Designing a minibinder for a ProQ/FINO family protein

How can a small protein grip a surface where oily patches lie among charges of both signs? Nonpolar side chains gain by escaping water, while polar ones need suitable partners to repay the water they shed. This problem arises on a largely helical site of our target, a ProQ/FINO family protein from Rhodoblastus acidophilus. Every structure and outcome here is a computed prediction about the interface, not a measurement.

Target sequence: MNKTAKARCNAARDLLHAKWPTAFAGRGCSKKPLAIGITKQIMTELPEIGFHRLTAALSDYCSGPTYLRNVIEGAPRVGLDGRPCGVVSPDEASYAAQRLADWKTHRDAKSVERAAQ

Starting binder, 64 residues: QSEEEKKLEKRLSFELREIFGKPPKEFIEKIIEYAKKYRASGEDLEEAFEENKEEIYKEKEKYF

Modelled complex:
Amino acid sequence: MNKTAKARCNAARDLLHAKWPTAFAGRGCSKKPLAIGITKQIMTELPEIGFHRLTAALSDYCSGPTYLRNVIEGAPRVGLDGRPCGVVSPDEASYAAQRLADWKTHRDAKSVERAAQ
Amino acid sequence: QSEEEKKLEKRLSFELREIFGKPPKEFIEKIIEYAKKYRASGEDLEEAFEENKEEIYKEKEKYF
Repeated sequence: MNKTAKARCNAARDLLHAKWPTAFAGRGCSKKPLAIGITKQIMTELPEIGFHRLTAALSDYCSGPTYLRNVIEGAPRVGLDGRPCGVVSPDEASYAAQRLADWKTHRDAKSVERAAQ
Repeated sequence: QSEEEKKLEKRLSFELREIFGKPPKEFIEKIIEYAKKYRASGEDLEEAFEENKEEIYKEKEKYF
């Protein structure tokens, strides 16, 4: 993400955290799996964020290791009110585990590249 | 379908499922198509998506 787009994405995530602190953790903090379809309620309560910014921000939120490591079969999902709303399915956990493994592989490859410089 | 496309497809299936529930396969395919359009020389496909995802989602908002 370019510098300006990253800033907009970070600002959107900060807005989500400020408005719903029990659902959205801050950057670098451990993140609970979100309720499936949470975007519909967000768009109703905060329409000014805009669909594309919200989608990009949630994509960024869900793609990091502090989110992925918590997407474990049977783990409760959190709604906007901070209450349990659904659970992580086996398929969701399987995809998250694969995504986390890929992230670790990429991180390890970057570490090897830096050491070889 | 290349290995890069398969990898991005898996990521999108997960992320869009987390965000929206059931993403249409056609929507995922269009996102991949747009990531290819934004791809810089020497950049892998996932990097192209990550660097441009706000704009890609803006272009594809009409599918929701």

All changes are made in the binder, which meets the target mainly through its first and third helices. Each variant is compared with the parent sequence, the best design up to that point.

Q: Glu15, in the first helix, hydrogen bonds to the target's Ser59, and Lys58, in the third, rests on its His52. What follows from Glu15 to Ser with Lys58 to Thr?

A: The variant is predicted to bind worse, and no reliable pose emerges. The shorter side chains may fall short of their partners, but neither change can be singled out.

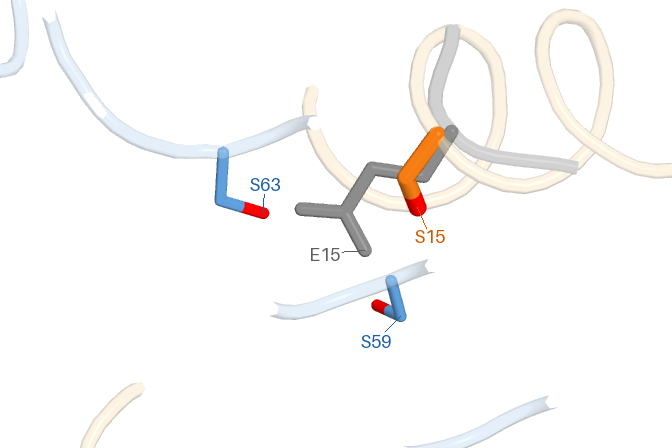
Glu15 to Ser near the target's Ser59 and Ser63, with the old side chain gray, the new one orange and target residues blue. Each close-up shows one of several predicted models, with close polar atoms joined by dashes; the text follows the consensus of the predictions, so the two can differ.

Q: In the third helix, Glu50 lies near a like charge, the target's Asp60, and Glu61 leans on its Phe51. How does Glu50 to Pro with Glu61 to Ala fare?

A: The predicted loss is large, with no dependable pose. Proline lacks the backbone NH that helices use for hydrogen bonding, making it a suspect, though this pair cannot settle the matter.

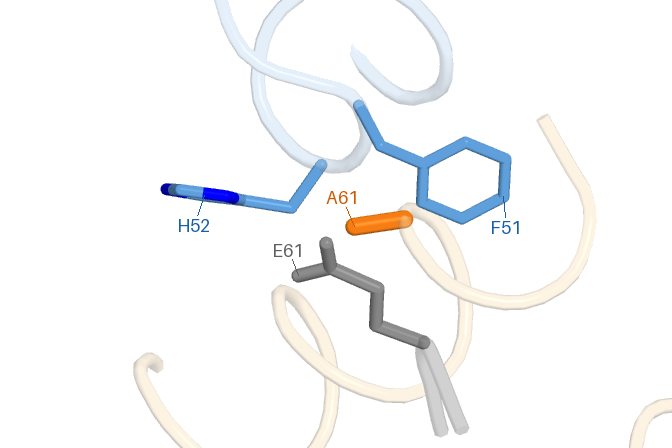
Glu61 to Ala, overlaid on the parent's pose, near the target's Phe51 and His52.

Q: Binder Glu54 forms a salt bridge with the target's Arg8 and touches its His52 and Ala56, while binder Tyr57 covers target His52, Thr55 and Ala56. What about Glu54 to Gln with Tyr57 to Arg?

A: Together they are predicted to weaken binding, and the pose is uncertain. Losing the salt bridge, the aromatic ring or both could be responsible.

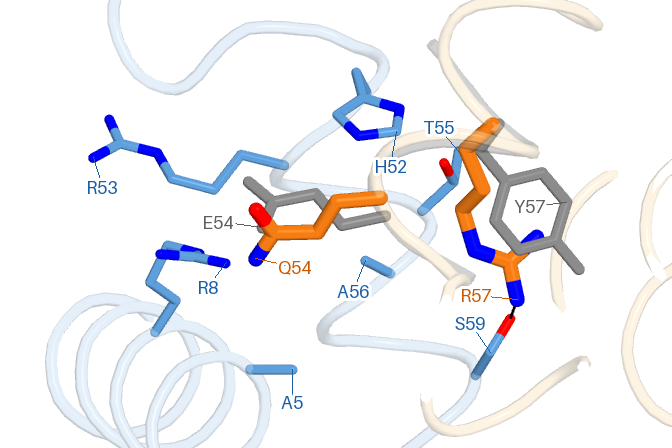
Glu54 to Gln and Tyr57 to Arg, with target residues including Arg8, His52, Thr55 and Ala56.

Q: Ile19, in the first helix, sits against the target's Thr39, Leu58 and Ser59, with a backbone hydrogen bond to Thr39. What does Ile19 to Leu do?

A: Predicted binding is about the same, so Ile19 stays. Leucine contacts target Thr55 and Leu58, and its backbone bonds to Ile38 and Thr39. An equally sized isomer seems merely to trade one set of contacts for another.

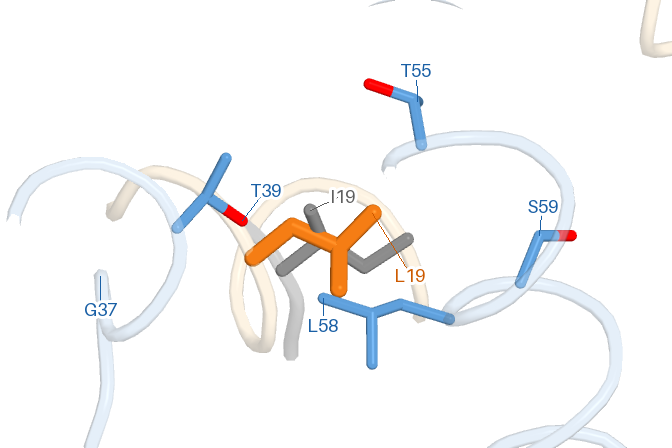
Ile19 to Leu among the target's Gly37, Thr39, Thr55, Leu58 and Ser59.

Q: Phe64, at the binder's tail, lies on the target's Phe51. What happens with Phe64 to Trp?

A: The change is predicted to be harmless but no improvement, and is not kept. Tryptophan meets the same partner, so its larger ring apparently adds little.

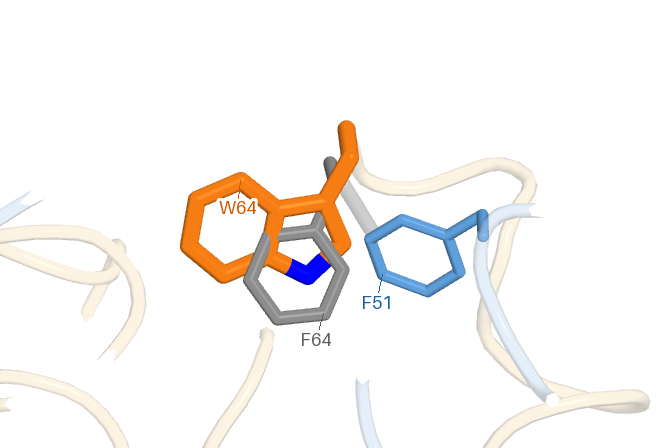
Phe64 to Trp beside the target's Phe51.

Q: Binder Glu15 bonds to the target's Ser59, and binder Glu54 pairs with its Arg8. How does Glu15 to Tyr with Glu54 to Val compare?

A: It is inferior by the score and has no trustworthy pose. Valine cannot form a salt bridge, and tyrosine may be too bulky, but their effects cannot be separated.

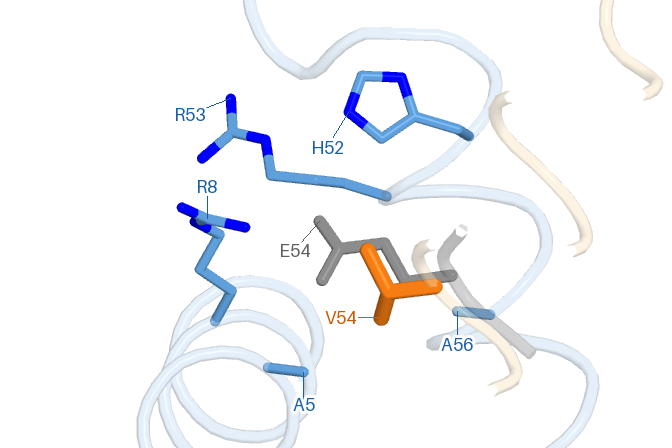
Glu54 to Val near the target's Arg8, His52 and Ala56.

Q: Glu51, in the third helix, touches the target's Met1 and bonds to the backbone of its Asn2, while binder Tyr57 covers target His52, Thr55 and Ala56. What comes of Glu51 to Asp with Tyr57 to Lys?

A: A predicted loss, without a settled pose. Both variants that replace the Tyr57 ring with a positive side chain fare worse, which is suggestive, although each carries a second change.

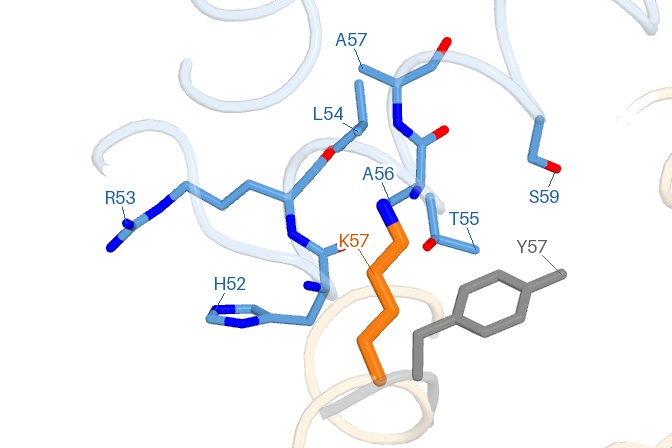
Tyr57 to Lys, overlaid on the parent's pose, near the target's His52, Thr55 and Ala56.

Q: Lys7, early in the first helix, has no lasting contact with the target. What is the effect of Lys7 to Pro?

A: The prediction hardly moves, and Lys7 stays. Proline makes no lasting contact either, and any distortion so near the start of the helix may spare the interface.

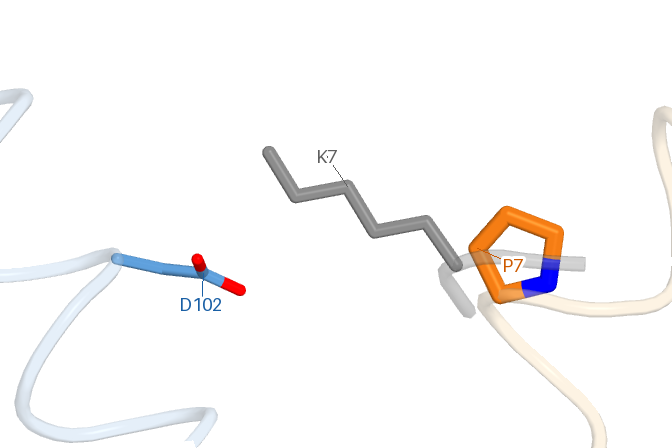
Lys7 to Pro, shown with the target's Asp102.

Q: Binder Glu50 sits near the target's Asp60, while binder Lys53 forms a salt bridge with that aspartate and touches target Ala56 and Ser59. What about Glu50 to Asp with Lys53 to Glu?

A: The pair is predicted to be harmful, and the model cannot place the binder with confidence. Keeping one negative charge and adding another near target Asp60 plausibly causes repulsion.

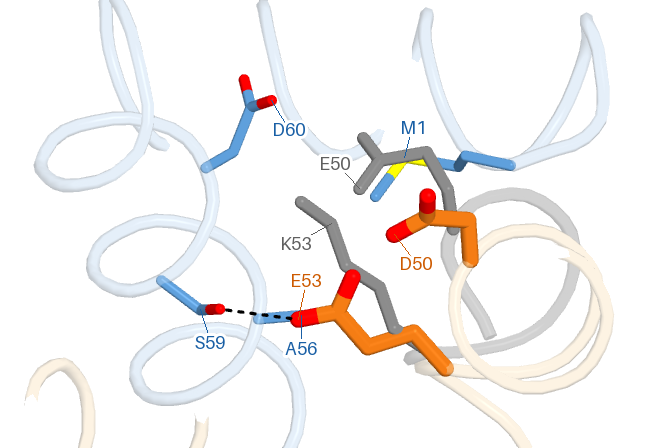
Glu50 to Asp and Lys53 to Glu near the target's Met1, Ala56, Ser59 and Asp60.

Q: Arg11, in the first helix, lies against the target's like-charged Arg99, and Lys22, in a binder loop, has no regular partner. How does Arg11 to Leu with Lys22 to Glu fare?

A: This variant is predicted to bind worse, with no clear pose. The contacts do not explain why, since removing a like charge might have been expected to help.

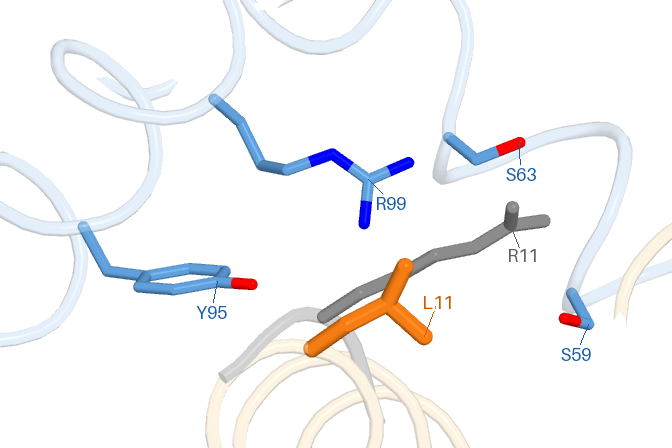
Arg11 to Leu near the target's Ser59, Ser63, Tyr95 and Arg99.

Q: Binder Glu61 leans on the target's Phe51. What does Glu61 to Ala do alone?

A: It makes little predicted difference and is not kept. Alanine only grazes target Phe51, so that contact seems dispensable. The earlier large loss therefore points to Glu50 to Pro, alone or in combination.

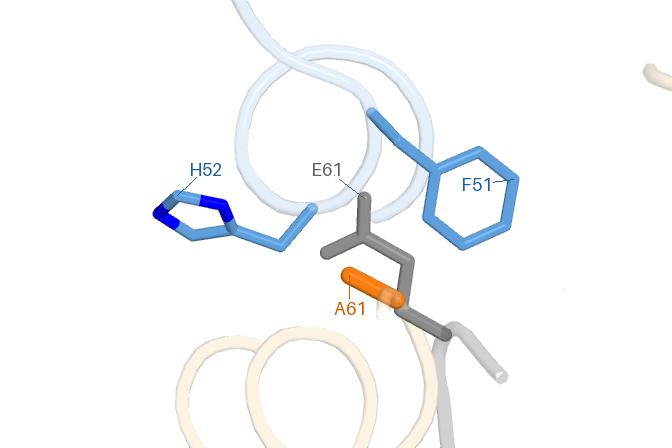
Glu61 to Ala near the target's Phe51 and His52.

Q: Glu18, in the first helix, hydrogen bonds to the target's Tyr67 and forms a salt bridge with its Arg77, but lies near its Glu92. Binder Glu50 is near target Asp60. What follows from Glu18 to Gln with Glu50 to Asn?

A: A predicted gain, and this becomes the parent sequence. Gln18 gives up the salt bridge, keeps the bond to target Tyr67 and adds a backbone bond to Gly37. Asn50 just brushes target Met1, and binder Arg17 now pairs with target Glu92. Neutral amides probably relieve repulsion while staying polar, though neither change can claim the credit alone.

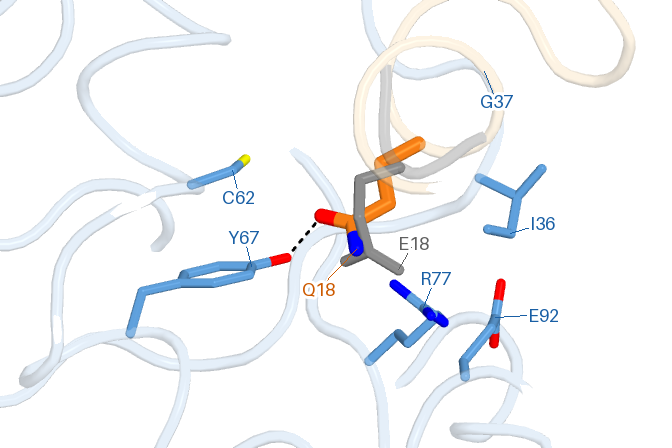
Glu18 to Gln among target residues including Gly37, Tyr67, Arg77 and Glu92.

Q: Phe14, in the first helix, nestles against the target's Leu68, Val71 and Tyr95, while binder Asn50 skims its Met1. What about Phe14 to Asn with Asn50 to Gln?

A: The variant is far inferior by the score, and its pose is unresolved. Stripping a ring from a nonpolar patch is the likelier cause, but the two changes are not tested apart.

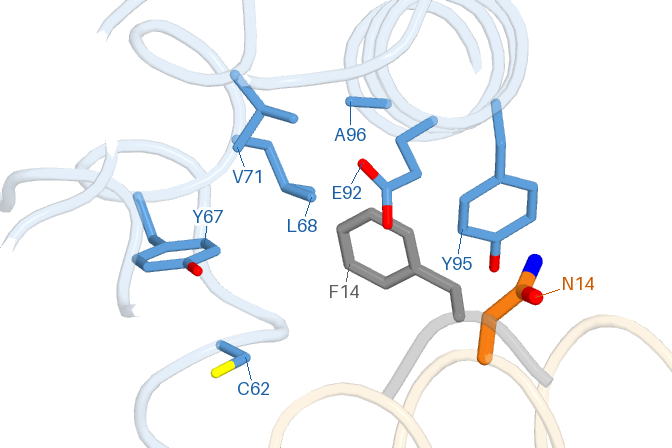
Phe14 to Asn, overlaid on the parent's pose, near the target's Leu68, Val71 and Tyr95.

Q: Binder Glu54 pairs with the target's Arg8 and touches its His52 and Ala56. What does Glu54 to Pro do?

A: It is predicted to weaken binding. Proline contacts target Ala5 and Ala56, but loses His52 and the salt bridge, and may strain the helix. Every replacement tried here removes the negative charge and belongs to a poorer variant, suggesting that the bridge matters.

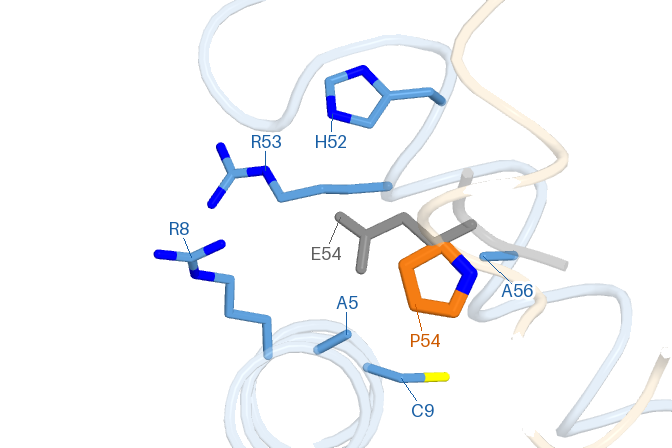
Glu54 to Pro near the target's Ala5, Arg8, His52 and Ala56.

Q: In this parent, binder Ile19 touches the target's Thr39 and Leu58. What happens with Ile19 to Phe?

A: The variant is predicted to bind better and becomes the parent sequence. The ring reaches target Thr55, Leu58, Ser59 and Cys62, the backbone bonds to Ile38 and Thr39, and binder Arg11 gains a hydrogen bond to target Ser59. Phenylalanine probably fills space that isoleucine and leucine leave open.

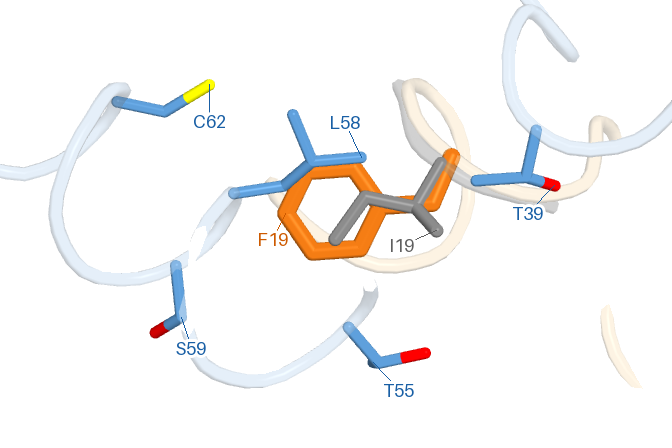
Ile19 to Phe among the target's Thr39, Thr55, Leu58, Ser59 and Cys62.

Q: With that ring against the target's Thr55, Leu58, Ser59 and Cys62, how does Phe19 to Leu compare?

A: The change is predicted to be harmful, so Phe19 stays. Leucine keeps the backbone bonds but no longer reaches target Ser59 or Cys62, and binder Arg11 and Lys53 also lose contact with Ser59. This supports the idea that the ring's size and shape matter.

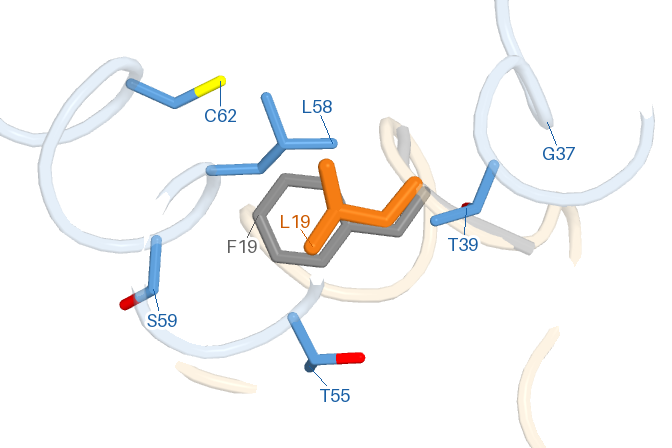
Phe19 to Leu near the target's Thr55, Leu58, Ser59 and Cys62.

Q: Binder Glu51 now touches the target's Met1 and bonds to the backbone of its Met1 and Asn2. What does Glu51 to Asp do alone?

A: It is predicted to strengthen binding and is carried forward. Aspartate lies against both target residues and keeps the bond to Asn2. The shorter side chain may fit more snugly, though the contacts differ too little to be sure. Tyr57 to Lys now looks the likelier cause of the earlier paired loss, although the parent was different.

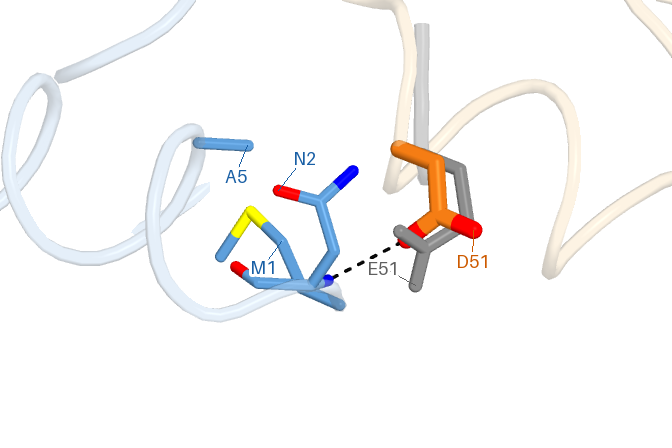
Glu51 to Asp near the target's Met1, Asn2 and Ala5.

Q: Arg17, in the first helix, touches the target's Ile36, pairs with its Glu92 and lies near its like-charged Arg77. What about Arg17 to Lys?

A: Predicted binding is essentially unchanged, and Arg17 stays. Lysine keeps only the salt bridge, so the lost packing and the eased repulsion may cancel.

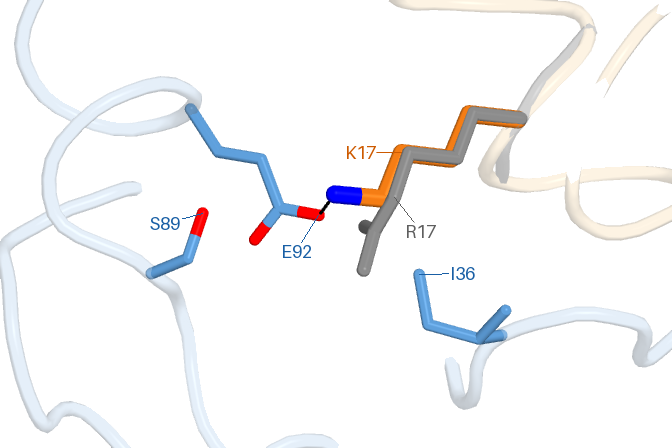
Arg17 to Lys near the target's Ile36, Ser89 and Glu92.

The best design carries Glu18 to Gln, Ile19 to Phe, Glu50 to Asn and Glu51 to Asp. It is predicted to bind far better than the starting binder, with a confidently modelled interface.

Final binder: QSEEEKKLEKRLSFELRQFFGKPPKEFIEKIIEYAKKYRASGEDLEEAFNDNKEEIYKEKEKYF

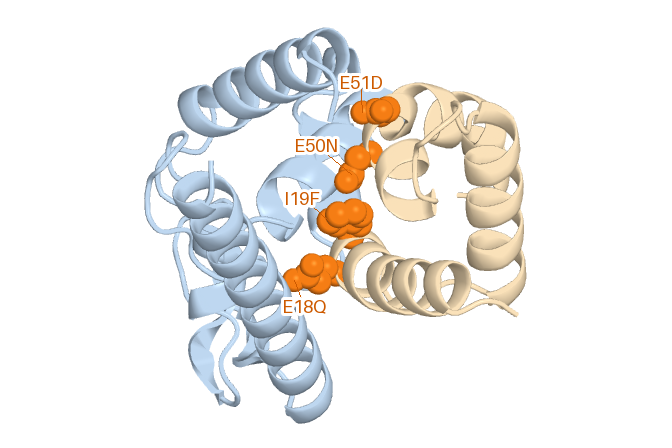
The final complex, with the target pale blue, the binder pale orange and side chains that differ from the start as orange spheres.

What does this target want from a binder? The predictions favor aromatic rings on its nonpolar patches. The clearest case is binder Phe19, against target Thr55 and Leu58. Binder Phe14, on target Leu68, Val71 and Tyr95, and Tyr57, on target His52 and Thr55, also appear important, though both are changed only in pairs. Binder Phe20 contacts target Thr39, Phe51 and Thr55, but is untested.

Around these rings, the predictions favor neutral amides at binder positions 18 and 50 taken together, aspartate at 51, glutamate at 54 facing target Arg8, and arginine or lysine at 17 facing target Glu92. Paired changes give weaker support for keeping binder Glu15 and Lys53, while positions 7, 61 and 64 tolerate the replacements tried. The predictions argue against proline at 50 or 54, added negative charge near target Asp60, and trading the rings at 14, 19 or 57 for smaller or charged side chains.